The target is a protein from Bacillota bacteria, annotated only as a group-specific protein, and the sequence here may be a single domain of it. The binder is a nanobody, numbered sequentially along its chain rather than by an antibody scheme.

Target: MKFYIGSGMKNSRLVQYYAGILKKNGWQQTYDWTVHVNQEVSARDICGYAEAEKQGIADSDAVILLLPAGRGSHVELGMALAWNKKIYLCTSNREDFSIENTVAFYELPQVVRLTGTADENLKRIMEG

Starting nanobody: EVQLVESGGGLVQAGGSLRLSCVASGITLGEFVLAWYRQPPGNERDWVATIGERLTAYADSVKGRFTVSRDNAKNTLYLQMNSLEPEDTATYYCWDPNRNIWGQGTLVTVSS

Predicted structure:
Amino acid sequence: MKFYIGSGMKNSRLVQYYAGILKKNGWQQTYDWTVHVNQEVSARDICGYAEAEKQGIADSDAVILLLPAGRGSHVELGMALAWNKKIYLCTSNREDFSIENTVAFYELPQVVRLTGTADENLKRIMEG
Amino acid sequence: EVQLVESGGGLVQAGGSLRLSCVASGITLGEFVLAWYRQPPGNERDWVATIGERLTAYADSVKGRFTVSRDNAKNTLYLQMNSLEPEDTATYYCWDPNRNIWGQGTLVTVSS
Repeated sequence: MKFYIGSGMKNSRLVQYYAGILKKNGWQQTYDWTVHVNQEVSARDICGYAEAEKQGIADSDAVILLLPAGRGSHVELGMALAWNKKIYLCTSNREDFSIENTVAFYELPQVVRLTGTADENLKRIMEG
Repeated sequence: EVQLVESGGGLVQAGGSLRLSCVASGITLGEFVLAWYRQPPGNERDWVATIGERLTAYADSVKGRFTVSRDNAKNTLYLQMNSLEPEDTATYYCWDPNRNIWGQGTLVTVSS
């Protein structure tokens, strides 16, 4: 199973935790953006980073998005929806899916919403 | 131990062609995302092309003239450069974004 994980830059450690567990269980990460978190990115470099992220989503079977997430992760959600990927949207804060905080695209049937701990969410992702 | 080595650069007249190679050692490139960048003299690096398992992409400035490809049997990434222009003069680098590994670069000089 090939996967891509998106989140905000502040969540890079949690992304690495999810990725580590999935890799130990035979999953393949298509692109790991967390290796670049501490690097200065010039305006001329941005297209290359964006293209690597796009290709990573395109190559995946599953897209996992960890809340809280930034604007880029919402673009990634859009790509995953359009390419009919398996989508897991994960949070430790159930209020992210309240009527006041949700995003309409979170509520599409293609999106599996997971509100447990990281380990609970990972167990559900690996079960299918 | 893990290296990417570019070759194939040189001096070429405008309108000419070159094929760059990037050979990996210590790792298997496989179908992972790989990219070409270039750094013109005195400027920052610019993205040129990216190849994934399912898609390829090109900067607008090279679209239609450059082709990225790979040969997994040779563990090699290629960049075919046709219709070269003086503005293509740069050091060309291959990049493995997953491992954040860059090659040493190969210089391409396009004369008018």

The site centers on the target's helical stretch from R44 to D59, bordered by K2 and the segment from T30 to Q39. All structures and effects on binding here are computed, and none has been tested experimentally. Mutations are always in the binder, and each variant is compared with the reference, the best design so far.

Is T50K+R54Y+N98V a predicted upgrade? In CDR2, T50 rests on target E51, and R54 hydrogen-bonds to target A58 and D59. In CDR3, N98 hydrogen-bonds to the backbone of target T30 and D32.

Result: No, a large downgrade. The model finds no convincing way to dock the variant, and any of the three mutations could be responsible.

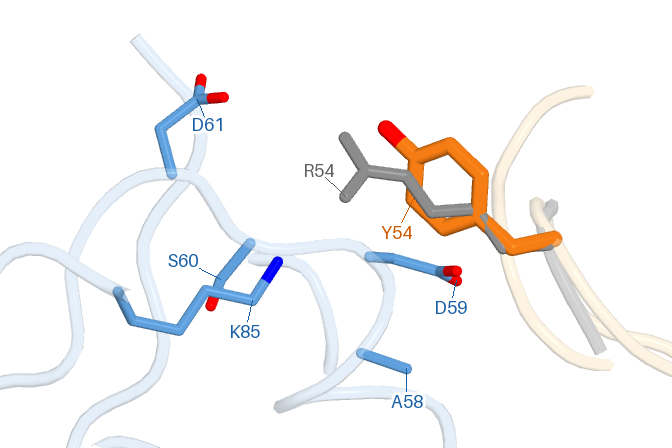
R54Y overlaid on the reference pose near target A58, D59 and D61, with the old side chain gray, the new one orange and the target blue. These views use one predicted model apiece and draw its polar contacts as dashes; a bond that most other predictions lack is treated as absent in the text.

Is T50L alone expected to make the binder engage more strongly? It replaces the small, polar threonine beside target E51.

Result: No, far less strongly, with no reliable pose. A larger, greasy side chain probably fits poorly next to that carboxylate.

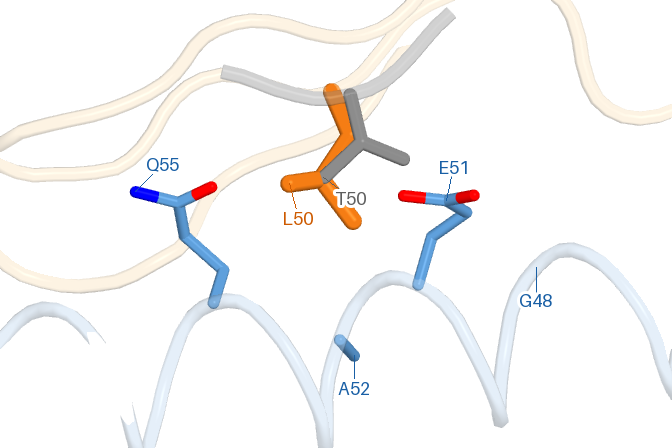
T50L beside target E51, A52 and Q55.

Does T50S+R54P+N100R make a better or a worse predicted binder? Besides the CDR2 contacts with target E51, A58 and D59, it changes N100 in CDR3, which lies against target H36.

Result: A much worse one, with no clear docking. Proline removes a backbone NH and restricts the loop, but its effect cannot be separated from the others.

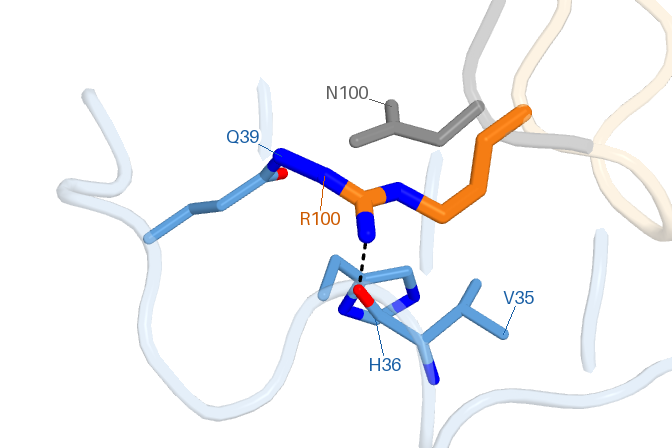
N100R near target V35, H36 and Q39.

Is N100V an upgrade in the model? Only the asparagine against target H36 changes.

Result: No, a large downgrade, and the pose becomes uncertain. Valine is similar in size, so the amide's polarity or shape may be what matters.

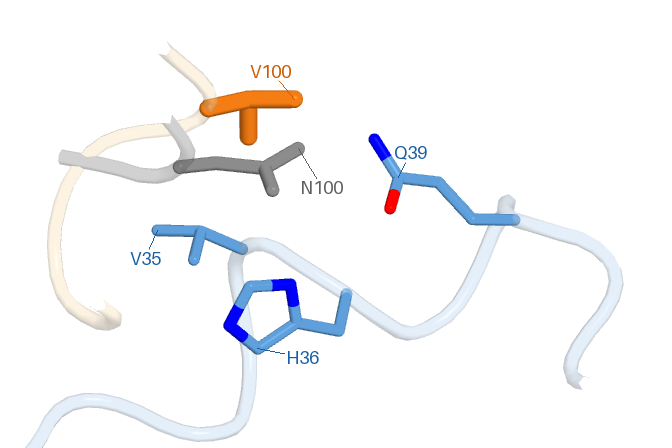
N100V near target H36 and Q39.

Should R54T+P97R strengthen predicted binding? R54 meets target A58 and D59, while P97 in CDR3 nestles against target Y31 and A52 and makes a backbone hydrogen bond to H36.

Result: No, it weakens it greatly, leaving no dependable pose. Two separate patches are disturbed together.

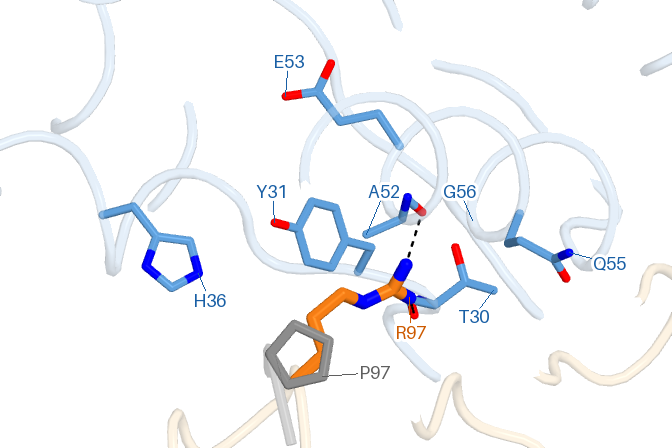
P97R among target Y31, H36 and A52.

Is the modeled binder better or worse with P97R alone? R54 stays, and only the proline against target Y31 and A52 goes.

Result: Much worse, again without a credible complex. This mutation is damaging enough by itself, probably because a long, charged chain cannot replace a compact ring there.

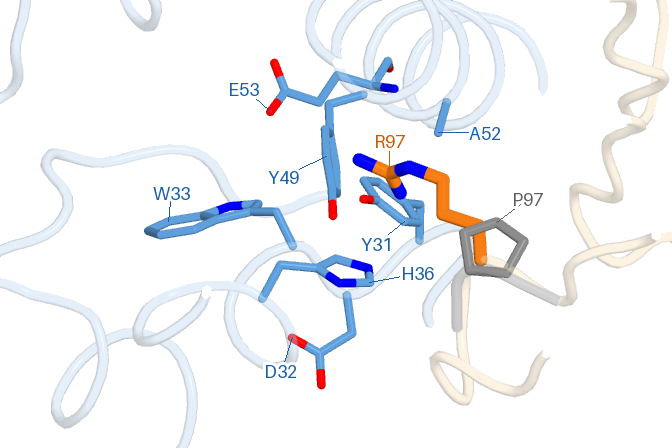
P97R overlaid on the reference pose near target Y31, H36, Y49 and A52.

Does V33P+T50S+L55Y compute as an upgrade? V33 in CDR1 touches target A52 and Q55, and T50 touches E51. L55 in CDR2 leans on target A58 and W83, and its backbone bonds to Q55.

Result: No, a large downgrade, with no settled pose. Proline could distort the backbone and tyrosine could crowd the helix, but neither is isolated.

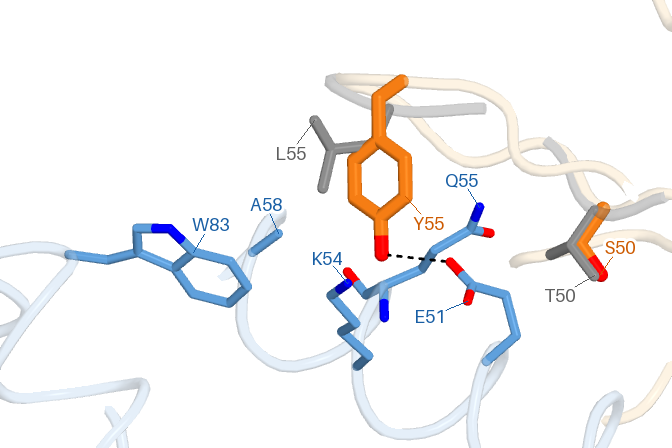
L55Y and T50S near target E51, Q55, A58 and W83.

Will P97F improve modeled engagement? It puts an aromatic ring where proline meets target Y31 and A52.

Result: No, engagement falls sharply and docking is unresolved. Since both a charged and a hydrophobic replacement fail, proline's small size or backbone constraint probably matters.

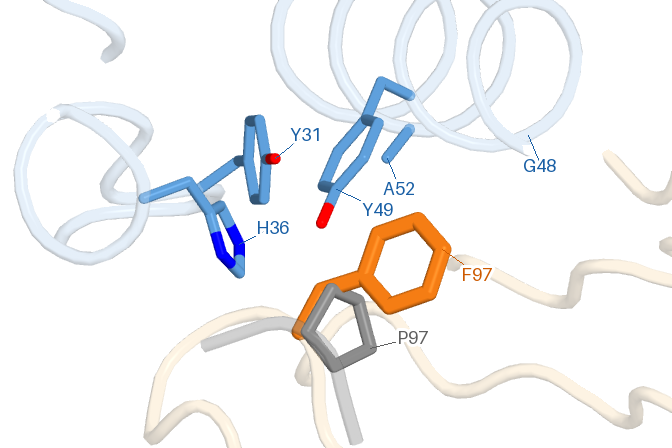
P97F among target Y31, H36, Y49 and A52.

Is L55G+N98G predicted to be better or worse? It removes the leucine against target A58 and W83, and the asparagine bonded to target T30 and D32.

Result: Better, and this becomes the reference. Both glycines only graze the target. Binder R54 trades its hydrogen bond to the target A58 backbone for bonds to the D59 and S60 backbone. Binder E53 settles against target K2 and no longer sits close to the like-charged D59, while binder A57 loosens from target E51. The glycines may let the loops seat more comfortably, though neither can be credited alone.

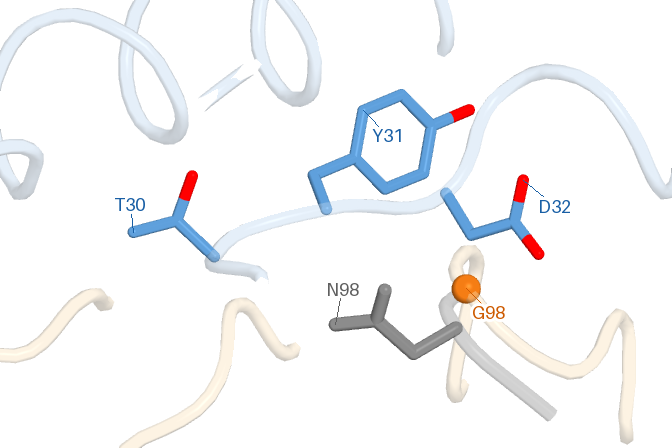
N98G beside target T30, Y31 and D32.

Is G98S+N100G a modeled upgrade? G98 skims target Y31, D32 and V35, and N100 sits by target H36.

Result: No, a large downgrade with no trustworthy pose. Losing N100 is a plausible cause, given N100V, but the serine may contribute.

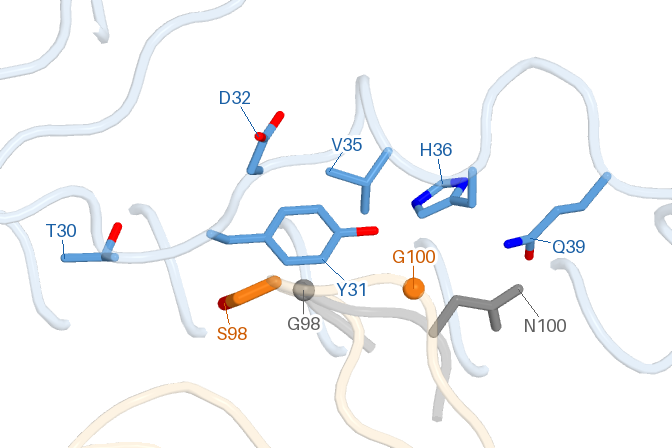
G98S and N100G near target Y31, D32, H36 and Q39.

Is V33I expected to tighten binding? It adds one carbon to the side chain against target A52 and Q55.

Result: Yes, predicted binding is stronger, and I33 is carried forward. It touches the same residues, while binder T50 loses contact with target E51 and Q55. The contacts do not explain the gain, though isoleucine may fill the space better.

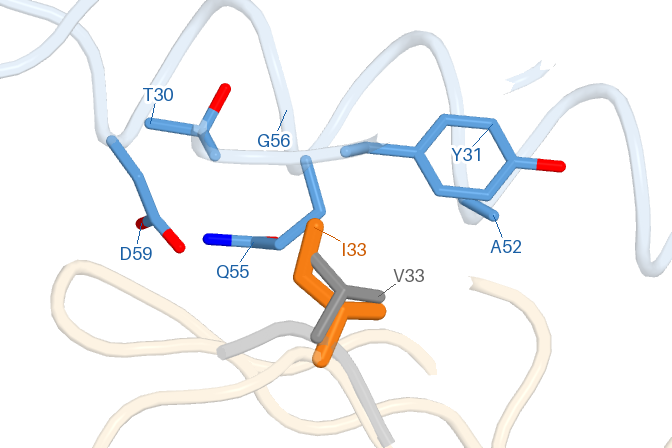
V33I near target Y31, A52 and Q55.

Does E31I+I33N give a better or a worse computed binder? In CDR1, E31 forms a salt bridge with target K2, and I33 covers target A52 and Q55.

Result: A much worse one, which the model cannot place reliably. A polar amide likely suits the alanine surface poorly, but the two effects are entangled.

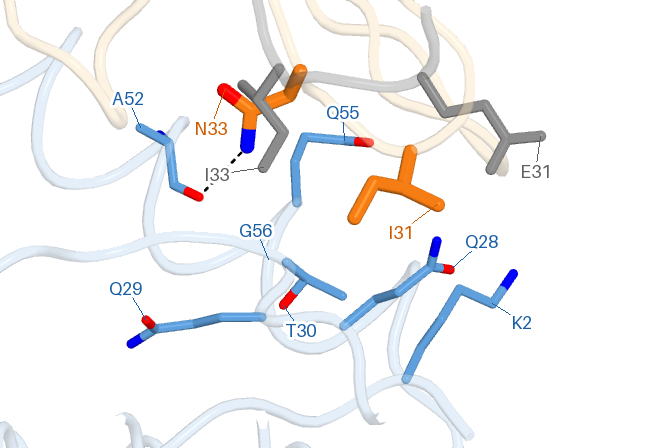
I33N and E31I near target K2, Q28, A52 and Q55.

Is G98R a predicted upgrade? The glycine has only glancing contact with target Y31, D32 and V35.

Result: No, a large downgrade, with no clear pose. Target D32 might seem an inviting partner, but arginine may be too bulky here, or the loop may now rely on glycine's flexibility.

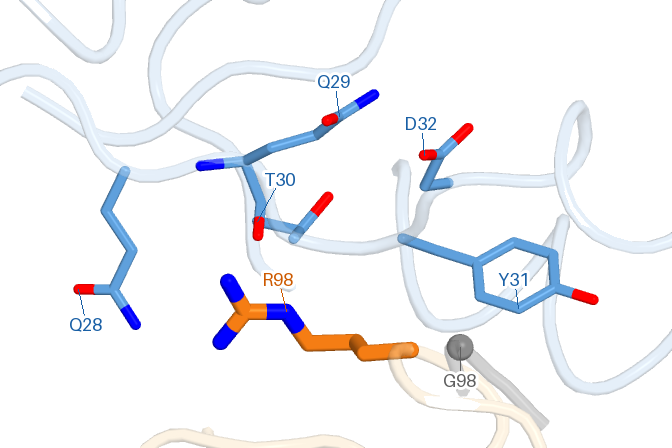
G98R near target T30, Y31 and D32.

Will R54W let the modeled binder engage more strongly? R54 now hydrogen-bonds to the backbone of target D59 and S60 and forms a salt bridge with D61, although the positive K85 is nearby.

Result: No, far less strongly, and no convincing complex emerges. Tryptophan lacks the charge and the fan of hydrogen-bond donors that probably suit this acidic helix end.

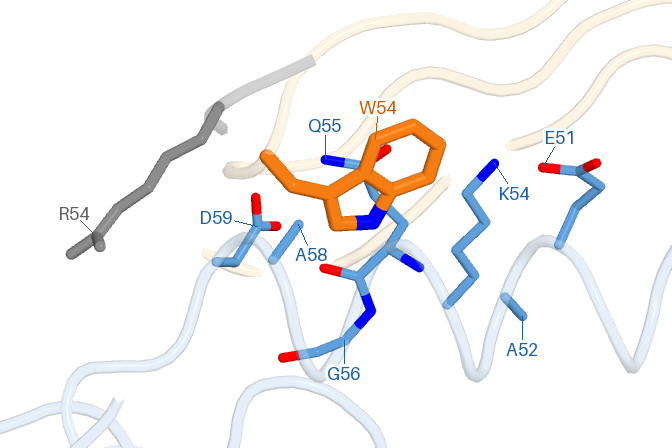
R54W overlaid on the reference pose near target Q55, A58 and D59.

Is E31N+F32Y+A57S better or worse in the prediction? E31 pairs with target K2, its neighbor F32 has no consistent partner, and A57 in CDR2 just brushes target E51.

Result: Better, and all three join the reference. S57 donates a hydrogen bond to target E51, N31 only skims target K2 and D59, and Y32 still has no regular contact. The serine is the most visible explanation but is not tested alone. In this combination, the E31 salt bridge is dispensable.

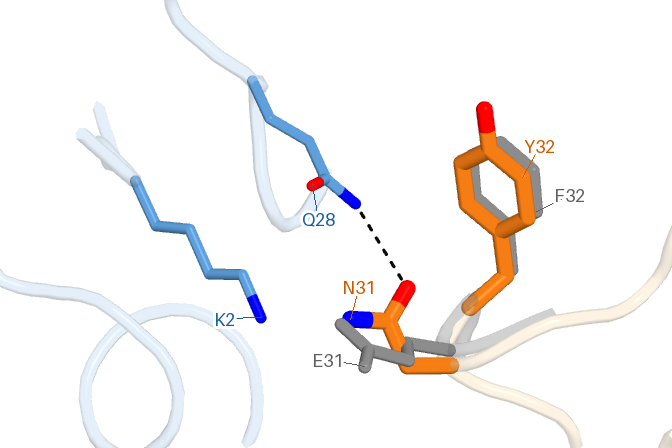
E31N and F32Y near target K2 and Q28.

Is N100Y an upgrade in the model? N100 lies against target H36 and now also hydrogen-bonds to Q39.

Result: No, a downgrade. Tyrosine stays in contact with both residues but loses the hydrogen bond. As with valine, nonpolar contact seems a poor substitute for the amide.

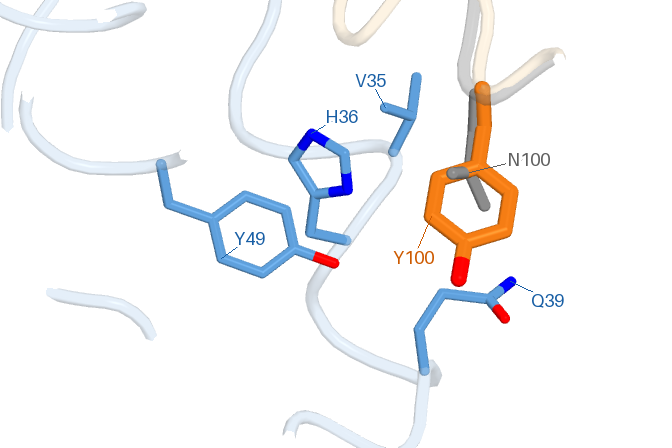
N100Y beside target H36 and Q39.

Should E53Y+S57Y strengthen computed binding? In CDR2, E53 forms a salt bridge with target K2 and a backbone hydrogen bond to D59, while S57 bonds to target E51.

Result: No, it weakens it greatly, and the pose is lost. The mutations remove a charge pair and add two bulky rings, and either could be to blame.

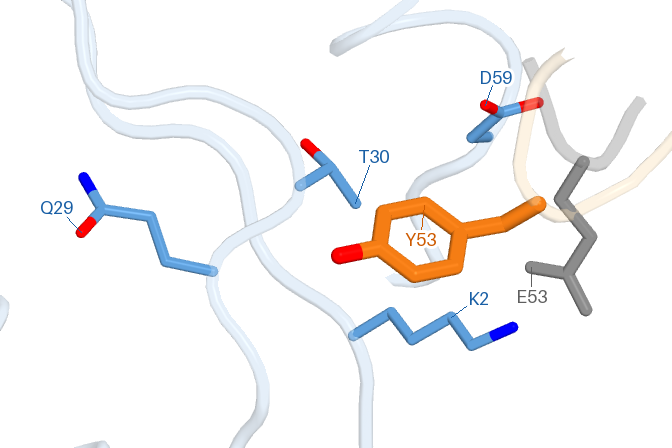
E53Y near target K2 and D59.

Does N31I+R54K+G98I make a better or a worse predicted binder? N31 lightly touches target K2 and D59, R54 grips target D59, S60 and D61, and G98 skims target Y31.

Result: A much worse one, although it still docks. I31 meets target Q28, and I98 and I33 meet target Y31. K54 keeps the salt bridge with target D61 but loses arginine's hydrogen bonds to the D59 and S60 backbone. Charge alone may not be enough, though the isoleucines could also be at fault.

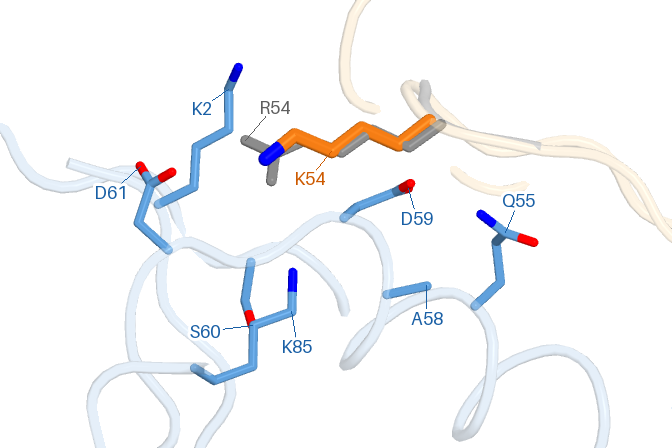
R54K near target D59, S60, D61 and K85.

The best design overall is E31N+F32Y+V33I+L55G+A57S+N98G. It is predicted to bind far better than the start, with moderate confidence in the interface.

Final nanobody: EVQLVESGGGLVQAGGSLRLSCVASGITLGNYILAWYRQPPGNERDWVATIGERGTSYADSVKGRFTVSRDNAKNTLYLQMNSLEPEDTATYYCWDPGRNIWGQGTLVTVSS

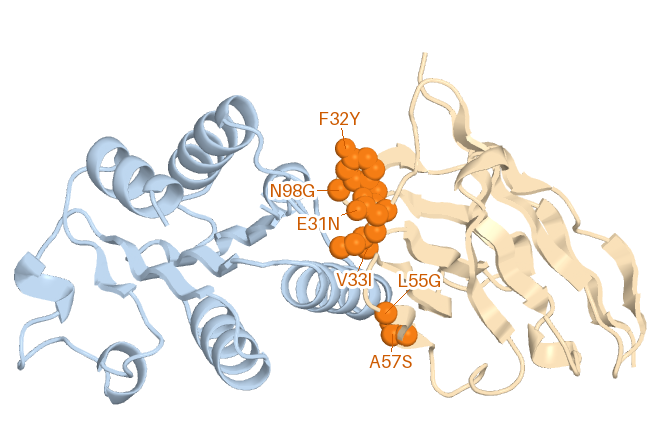
The final complex, with the target pale blue, the binder pale orange and the side chains that differ from the start as orange spheres.

So what does this target want? Along its helix, the predictions favor compact binder side chains: isoleucine at 33 against target A52 and Q55, threonine at 50 beside Q55, and proline at 97 against Y31 and A52. Binder Y37, W47 and W95 cover the surface around target G48, while binder R45 and D46 pair with target D45 and R44. These five are never mutated, so their importance is inferred from contacts alone.

Around that core, the predictions favor matched polar groups: binder E53 for target K2, R54 for the D59 and S60 backbone and D61, S57 for E51, and N100 for H36 and Q39. Glycines at binder 55 and 98 are favored as a pair. The changes to avoid are added bulk at binder 50, 97 or 98, and hydrophobic replacements for R54 or N100.